# Fitting a two-helix minibinder to GrpE

This site on GrpE, a co-chaperone from Gammaproteobacteria, poses a problem of mixed chemistry. Its helices present oily side chains, including leucines, methionines and phenylalanines, among polar and charged ones. A binder has to shield the oily parts from water without burying a charge that has no partner.

The target sequence is: MADEQQQTLDPQAPEQTDAPEAAKDLTARVQELEEQLAAAQDQSLRLVADLQNVRRRAEQDVEKAHKFALEKFAGDLLAVVDTLERGLQMSNPDDEAIRPMREGMELTLKMFDDTLRRYQVEAINPEGEPFNPEQHQAMVMEESATAEPGSVLKVFQKGYLISGRLLRPAMVVVSKAPSETPPSIDEQA

The starting binder, 66 residues long, is: DKREAYRRLLRILKNAIKELEEDAKEYEALGSPVLLEEAKDFRKLVAIARKGLKFIERFFEELEKQ

Computed backbone of the complex, before any changes:
Amino acid sequence: MADEQQQTLDPQAPEQTDAPEAAKDLTARVQELEEQLAAAQDQSLRLVADLQNVRRRAEQDVEKAHKFALEKFAGDLLAVVDTLERGLQMSNPDDEAIRPMREGMELTLKMFDDTLRRYQVEAINPEGEPFNPEQHQAMVMEESATAEPGSVLKVFQKGYLISGRLLRPAMVVVSKAPSETPPSIDEQA
Amino acid sequence: DKREAYRRLLRILKNAIKELEEDAKEYEALGSPVLLEEAKDFRKLVAIARKGLKFIERFFEELEKQ
């Protein structure tokens, strides 16, 4: 056993012709591994920097998505508010059988209105005001002998601003001068 | 008619609540202090909307009894 290095001899080792080439191959392997390590270390540093940039971008995108989510929720909530308001208008306030339901709907509507206002969503309800094409959409022009031409006679659907920006216009009826007004010539002549 | 209008209202409100609650959960999972504060706002809105949803559902149930 003492001198039995022979039993561990690996005959697949190309000992004859490859001894100087095996040393050269090991040197080339070391150099290749050193280059791979340096590249991996460089890539690791770039990935860290990229992660920080992605995180910063993601935080900005989340802030924008948060604002968009609030605006979208407010828009969806307006349809609910419109329906509640219409339901109250169509219900009989003197009917004692539905009085608790009406009070619950009024409370719910107030909760939604207060919440919208807290998030800077403000109603446009311009009855009796001049028509404003920046904030109003005329659905119908209606003759009126008593209202100023171009004023809002009634509001079919309230509009809303969010932080001063138009979220949706008020849908209104706008007055026009009576077209069949007797010729004022009789009065002026 | 009234029944269809109330079904549409319930659907709109339920979907809005679900979307906002999922946004809150996403922010909470990310866990930064800014996002946690924003998720609290979403959770407040969800709570208010759920209270309103309860009243509307009770109203619709009473309407169907008539």
């Amino acid at each position: 056993m003492a001198d039995e290095q022979q039993q561990t001899l690996d005959p697949q080792a190309p000992e004859q012709t490859d001894a100087p080439e095996a040393a050269k191959d090991l040197t080339a392997r070391v150099q290749e591994l050193e280059e791979q390590l340096a590249a991996a270390q460089d890539q690791s540093l770039r990935l860290v920097a990229d992660l920080q940039n992605v995180r910063r971008r993601a935080e900005q995108d989340v802030e924008k998505a948060h604002k968009f989510a609030l605006e979208k929720f407010a828009g969806d909530l307006l349809a609910v508010v419109d329906t509640l308001e219409r339901g109250l208008q169509m219900s009989n306030p003197d009917d004692e059988a539905i009085r608790p339901m009406r009070e619950g709907m009024e409370l719910t509507l107030k909760m939604f209105d207060d919440t919208l206002r807290r998030y800077q969503v403000e109603a446009i309800n311009p009855e009796g005001e001049p028509f404003n094409p920046e904030q109003h959409q005329a659905m119908v022009m209606e003759e009126s002998a008593t209202a100023e031409p171009g004023s809002v006679l009634k509001v079919f659907q309230k509009g809303y601003l969010i932080s001063g920006r138009l979220l949706r216009p008020a849908m209104v009826v706008v007055s026009k001068a009576p077209s069949e007004t007797p010729p004022s010539i009789d009065e002026q002549a | 008619d009234k029944r269809e209008a109330y079904r549409r209202l319930l659907r709109i409100l339920k979907n809005a609540i679900k979307e906002l609650e999922e946004d809150a959960k996403e922010y909470e999972a990310l866990g930064s202090p800014v996002l946690l504060e924003e998720a609290k706002d979403f959770r407040k809105l969800v709570a208010i909307a759920r209270k309103g949803l309860k009243f509307i559902e009770r109203f619709f149930e009473e309407l169907e009894k008539q």

Each variant is made by changing the best design so far and is compared with it. All the structures and binding effects here are computed, and none is measured.

## p.Leu20Phe

Leu20 sits in the binder's first helix, but the starting design cannot be placed reliably on GrpE, so its contacts are unknown. If p.Leu20Phe is the only difference, does binding remain the same?

No, it is predicted to decrease. The variant's placement is also uncertain, so contacts cannot explain why. Leu20 stays.

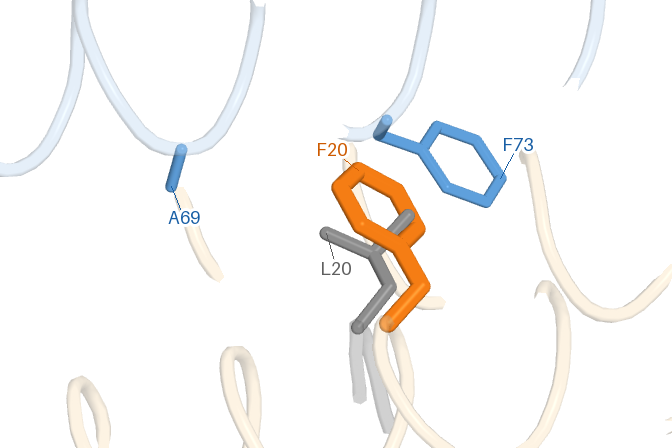
The p.Leu20Phe change, with the old side chain in gray, the new one in orange and target residues Ala69 and Phe73 in blue. These views use one predicted model apiece and draw its polar contacts as dashes; the text goes by what most predictions agree on, which may be fewer bonds.

## p.Leu13Ile and p.Phe59Val

Here p.Leu13Ile moves a side-chain branch in the first helix, and p.Phe59Val removes a ring from the second. Is this variant likely to gain or lose affinity?

It is predicted to lose affinity. Neither change can be singled out, and both are dropped.

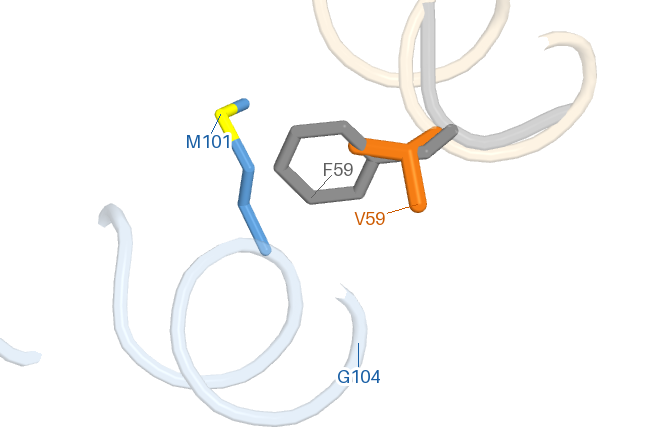
The p.Phe59Val change near target Met101 and Gly104, with the old binder laid onto the new pose.

## p.Asp41Asn

In the second helix, p.Asp41Asn trades a negative charge for a neutral amide of similar size. Is that positive, negative or null for affinity?

Negative, the prediction says. The charge may matter, though there is no trustworthy complex to show how. The binder keeps Asp41.

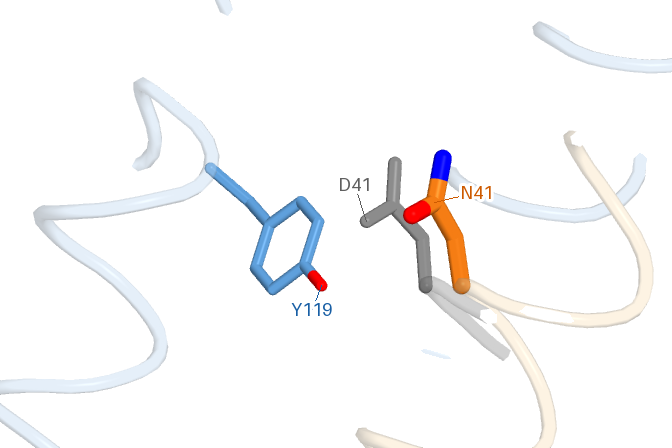
The p.Asp41Asn change, shown with target Tyr119.

## p.Phe42Ile

Next door, p.Phe42Ile replaces a flat ring with a smaller, branched side chain. Does binding survive intact?

No, it weakens in the model. How the binder sits remains unresolved, and its Phe42 stays.

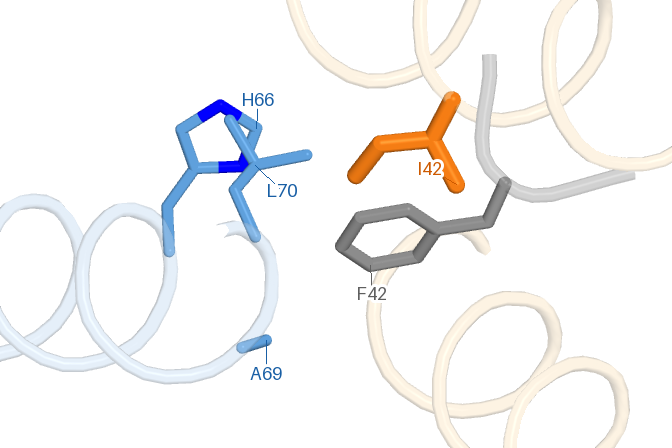
The p.Phe42Ile change beside target His66, Ala69 and Leu70.

## p.Phe42Leu

With p.Phe42Leu, the same ring gives way to leucine. Does this variant bind less well than the starting design?

Yes, it is predicted to, and it is set aside. Leucine suits helices better than isoleucine does, so their shared loss suggests that the ring's size or shape matters.

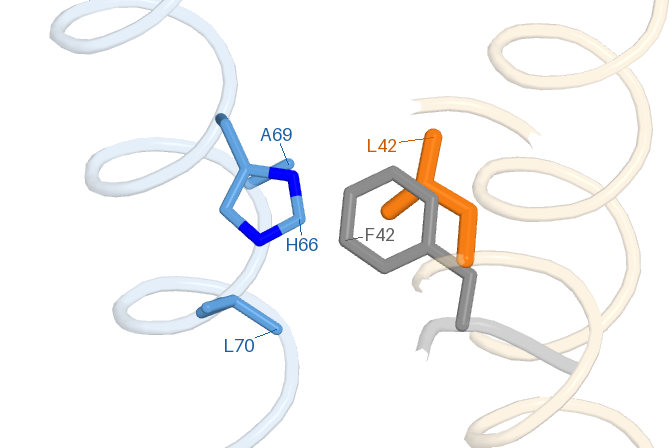
The p.Phe42Leu change beside target His66, Ala69 and Leu70.

## p.Asp41Glu

The change p.Asp41Glu lengthens a second-helix acid by one carbon. Does binding suffer?

No, it is expected to hold steady. Set beside the asparagine result, this hints that charge matters more than length, although the pose is still uncertain. With nothing gained, the binder keeps Asp41.

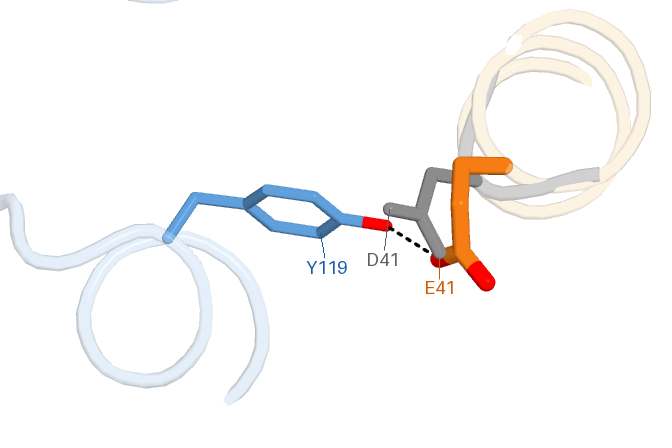
The p.Asp41Glu change, shown with target Tyr119.

## p.Glu62Phe

Near the end of the second helix, p.Glu62Phe swaps an acid for an oily ring. With only this difference, does binding remain the same?

Yes, predicted binding is about the same. No dependable pose emerges, and the starting design remains the best so far.

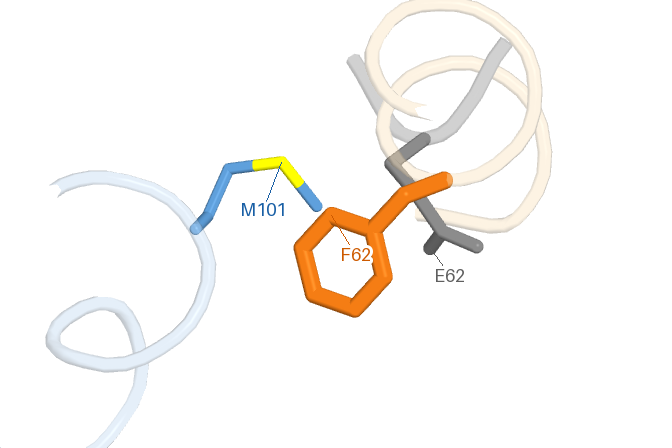
The p.Glu62Phe change, shown with target Met101.

## p.Ala5Glu

Early in the first helix, p.Ala5Glu puts an acid in place of a methyl group with no known partner. Is affinity likely to rise or fall?

It is predicted to rise, making this the best design so far. The binder now has a defined pose, in which its Glu5 forms a salt bridge with target Arg86. Pairing these opposite charges plausibly helps fix the helix in position.

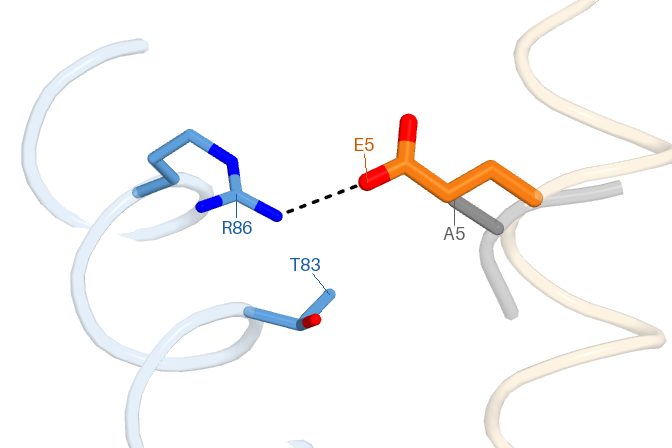
The p.Ala5Glu change beside target Thr83 and Arg86.

## p.Glu38Tyr

In the binder's second helix, Glu38 rests against target His66 and hydrogen-bonds to it. Is p.Glu38Tyr positive, negative or null for affinity?

Positive, by prediction, and the change is kept. Tyr38 gives up the hydrogen bond but lies against target Val62, Glu63 and His66, while binder Leu35 loses touch with Val62. The ring's broader coverage probably outweighs these losses, and removing an acid near target Glu63 may also ease repulsion.

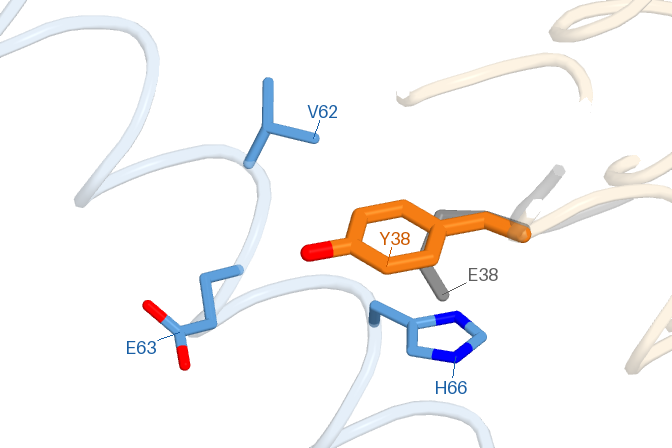
The p.Glu38Tyr change among target Val62, Glu63 and His66.

## p.Lys44Glu and p.Phe59Leu

In the same helix, binder Lys44 has no lasting target contact, while Phe59 presses against target Met101 and Met105. Does binding survive p.Lys44Glu and p.Phe59Leu intact?

Yes, and it is predicted to improve, so both are carried forward. Glu44 forms a salt bridge with target Arg118 and both touches and hydrogen-bonds to target Tyr119. Leu59 keeps the Met101 contact, and binder Phe55 picks up Met105. The new charge pair is an appealing explanation, but neither change is tested alone.

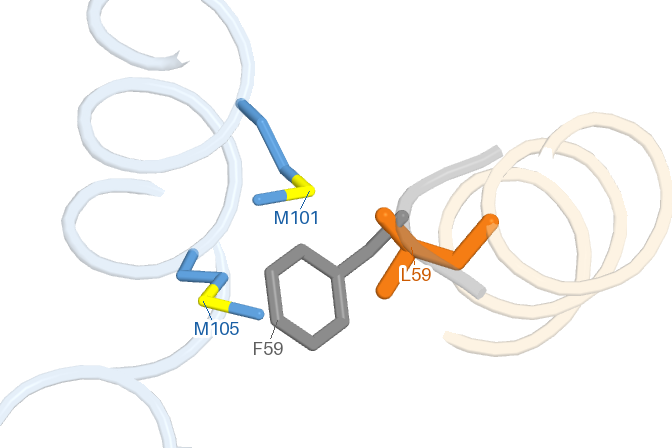
The p.Phe59Leu change beside target Met101 and Met105.

## p.Leu9His

Leu9, in the binder's first helix, lies against target Val80 and Thr83. Does the p.Leu9His variant bind less well than the best design so far?

Yes, less well in the model, and it is dropped. His9 touches target Ala79 in place of both former partners, although binder Tyr6 now reaches Thr83. A polar ring is probably a poor substitute for an oily side chain beside Val80.

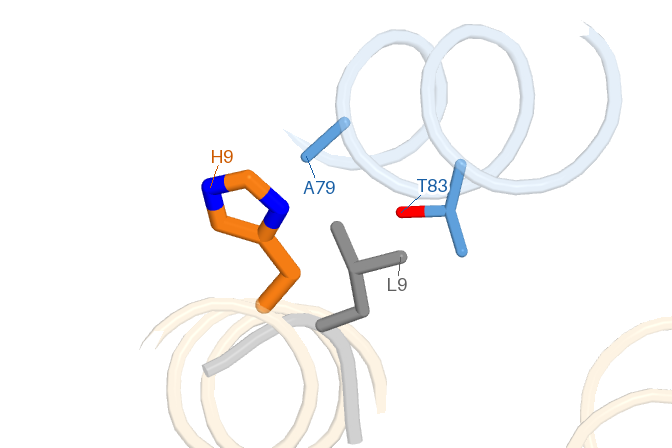
The p.Leu9His change near target Ala79 and Thr83, with the old binder laid onto the new pose.

## p.Leu9Ile

The change p.Leu9Ile replaces the same leucine, against target Val80 and Thr83, with its isomer. Does binding suffer?

No, it is actually predicted to improve, and Ile9 is kept. It retains both partners, and binder Tyr6 gains contact with Thr83. That gain also appears with histidine, so it cannot explain the result alone. Isoleucine's branching may simply fit this patch more closely.

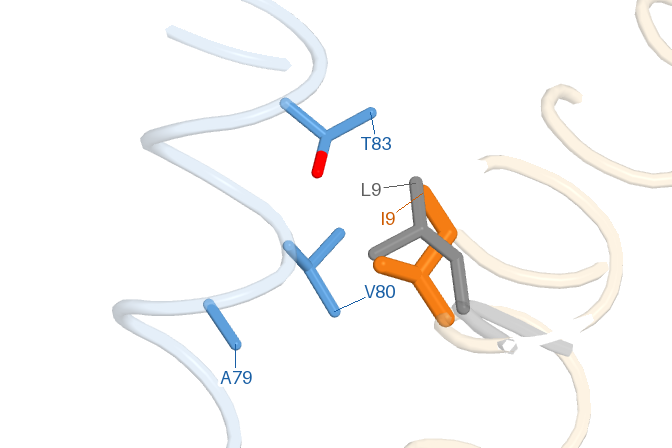
The p.Leu9Ile change beside target Ala79, Val80 and Thr83.

## p.Leu20Phe and p.Gln66Leu

Binder Leu20 now sits against target Phe73, while Gln66, at the binder's tail, has no stable partner. If p.Leu20Phe and p.Gln66Leu are the only differences, does binding remain the same?

No, it is predicted to fall sharply, and neither is kept. Phe20 touches target Ala69 as well as Phe73, while Leu66 finds no steady contact. Suspicion falls on position 20 because it lies in the interface, though this pair cannot settle the matter.

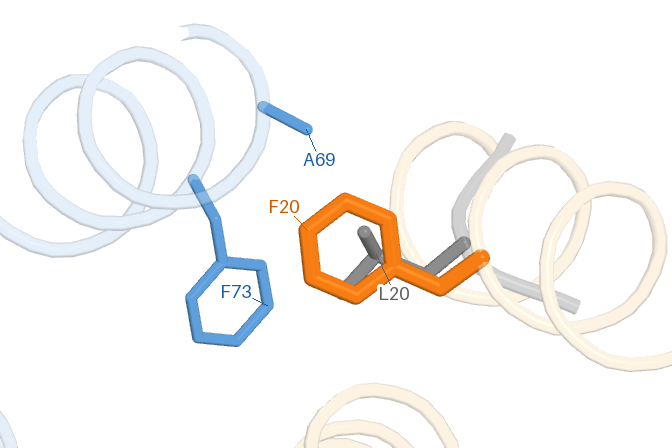
The p.Leu20Phe change beside target Ala69 and Phe73.

## p.Leu20Phe and p.Gly52Ile

Gly52, in the binder's second helix, only grazes target Thr108, Met111 and Phe112. Is a variant combining p.Gly52Ile with p.Leu20Phe, at the contact with target Phe73, likely to gain or lose affinity?

A large loss is predicted, and both changes are discarded. Phe20 again meets target Ala69 and Phe73. Ile52 presses on Thr108 and Phe112, but binder Ile48 loses target Met111 and Phe112, and binder Lys51 loses Met111. The added bulk may prop these surfaces apart, though its effect cannot be separated from that of Phe20.

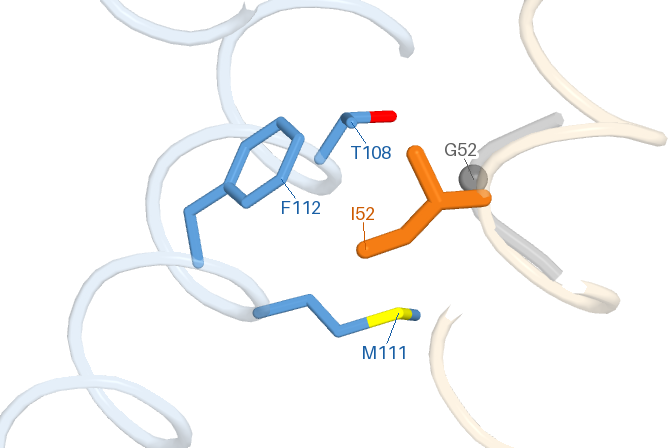
The p.Gly52Ile change among target Thr108, Met111 and Phe112.

## p.Asp41Glu in the updated binder

Binder Asp41 now hydrogen-bonds to target His66 and touches both it and Tyr119. In this setting, is p.Asp41Glu positive, negative or null for affinity?

Null, as computed, so Asp41 stays. Glu41 keeps the hydrogen bond and the Tyr119 contact but shifts its packing from His66 to target Leu70, while binder Tyr38 loses target Glu63. These trades appear to cancel.

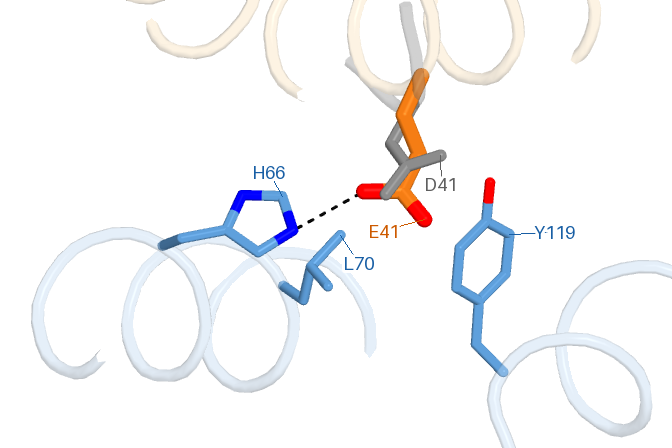
The p.Asp41Glu change among target His66, Leu70 and Tyr119.

## p.Asp41Glu and p.Ile56Leu

Along the binder's second helix, Asp41 meets target His66 and Tyr119, and Ile56 rests on target Leu84. Does binding survive p.Asp41Glu and p.Ile56Leu together?

Yes, it is predicted to stay intact, but without a gain neither is adopted. Glu41 rearranges the contacts as before, and Leu56 just brushes target Val80 and Leu84. Since p.Asp41Glu alone is neutral, position 56 seems to tolerate either isomer.

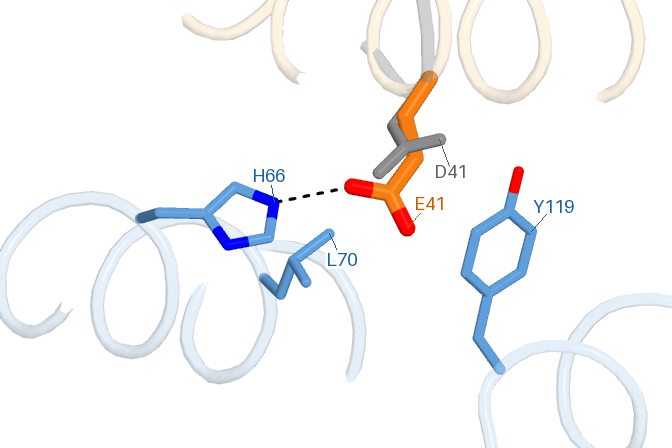
The p.Asp41Glu change in this pair, with target His66, Leu70 and Tyr119.

## p.Leu20Phe in the updated binder

Here p.Leu20Phe alone replaces the binder leucine lying against target Phe73. Does this variant bind less well than the best design so far?

Yes, far less well by prediction, so Leu20 stays. Phe20 touches target Ala69 and Phe73, and binder Leu13 gains target Val80, so lost contacts are not the explanation. The ring may be too bulky to fit comfortably. This change alone is enough for a large predicted loss, which leaves the effects of p.Gln66Leu and p.Gly52Ile unresolved.

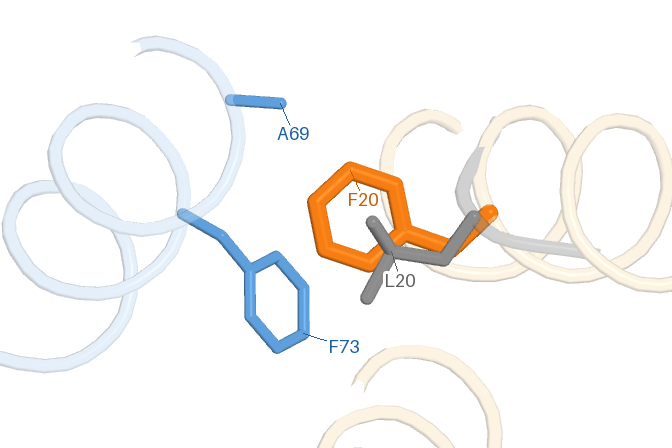
The p.Leu20Phe change alone, with target Ala69 and Phe73.

## What the predictions favor

The best design overall carries p.Ala5Glu, p.Leu9Ile, p.Glu38Tyr, p.Lys44Glu and p.Phe59Leu. It has a confidently modelled interface and is predicted to bind far better than the start.

Its sequence is: DKREEYRRILRILKNAIKELEEDAKEYEALGSPVLLEYAKDFRELVAIARKGLKFIERLFEELEKQ

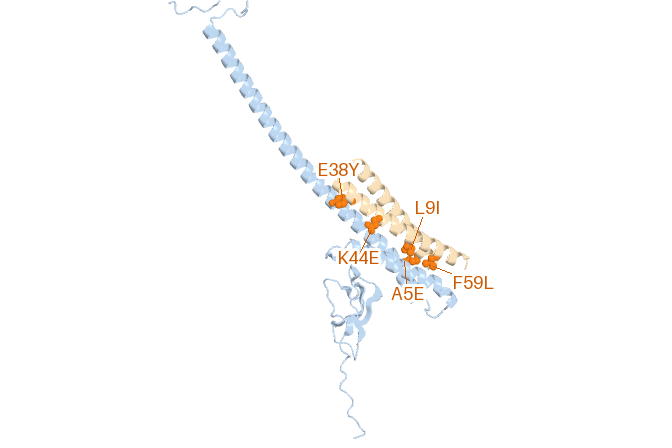
The whole final complex, with the target in pale blue, the binder in pale orange and side chains that differ from the start as orange spheres.

The predictions favor a closely fitted oily core. Binder Ala16, Leu20, Leu45 and Ala49 surround target Phe73, and binder Ile9 covers target Val80 and Thr83. Binder Ile48 meets target Met111, Phe112 and Thr115, while binder Phe55, Ile56 and Leu59 extend the cover to target Leu84, Met101 and Met105. Near target His66, the favored side chains at binder positions 38 and 42 are aromatic.

Around that core, the predictions favor acids with specific partners: binder Glu5 with target Arg86, and either aspartate or glutamate at binder position 41 with target His66. Binder Glu44 pairs with target Arg118, though its benefit is seen only alongside Leu59.

In the binder, they argue against histidine at position 9, asparagine at 41, leucine or isoleucine at 42, and above all phenylalanine at 20, where a larger side chain touches more of GrpE yet lowers predicted affinity.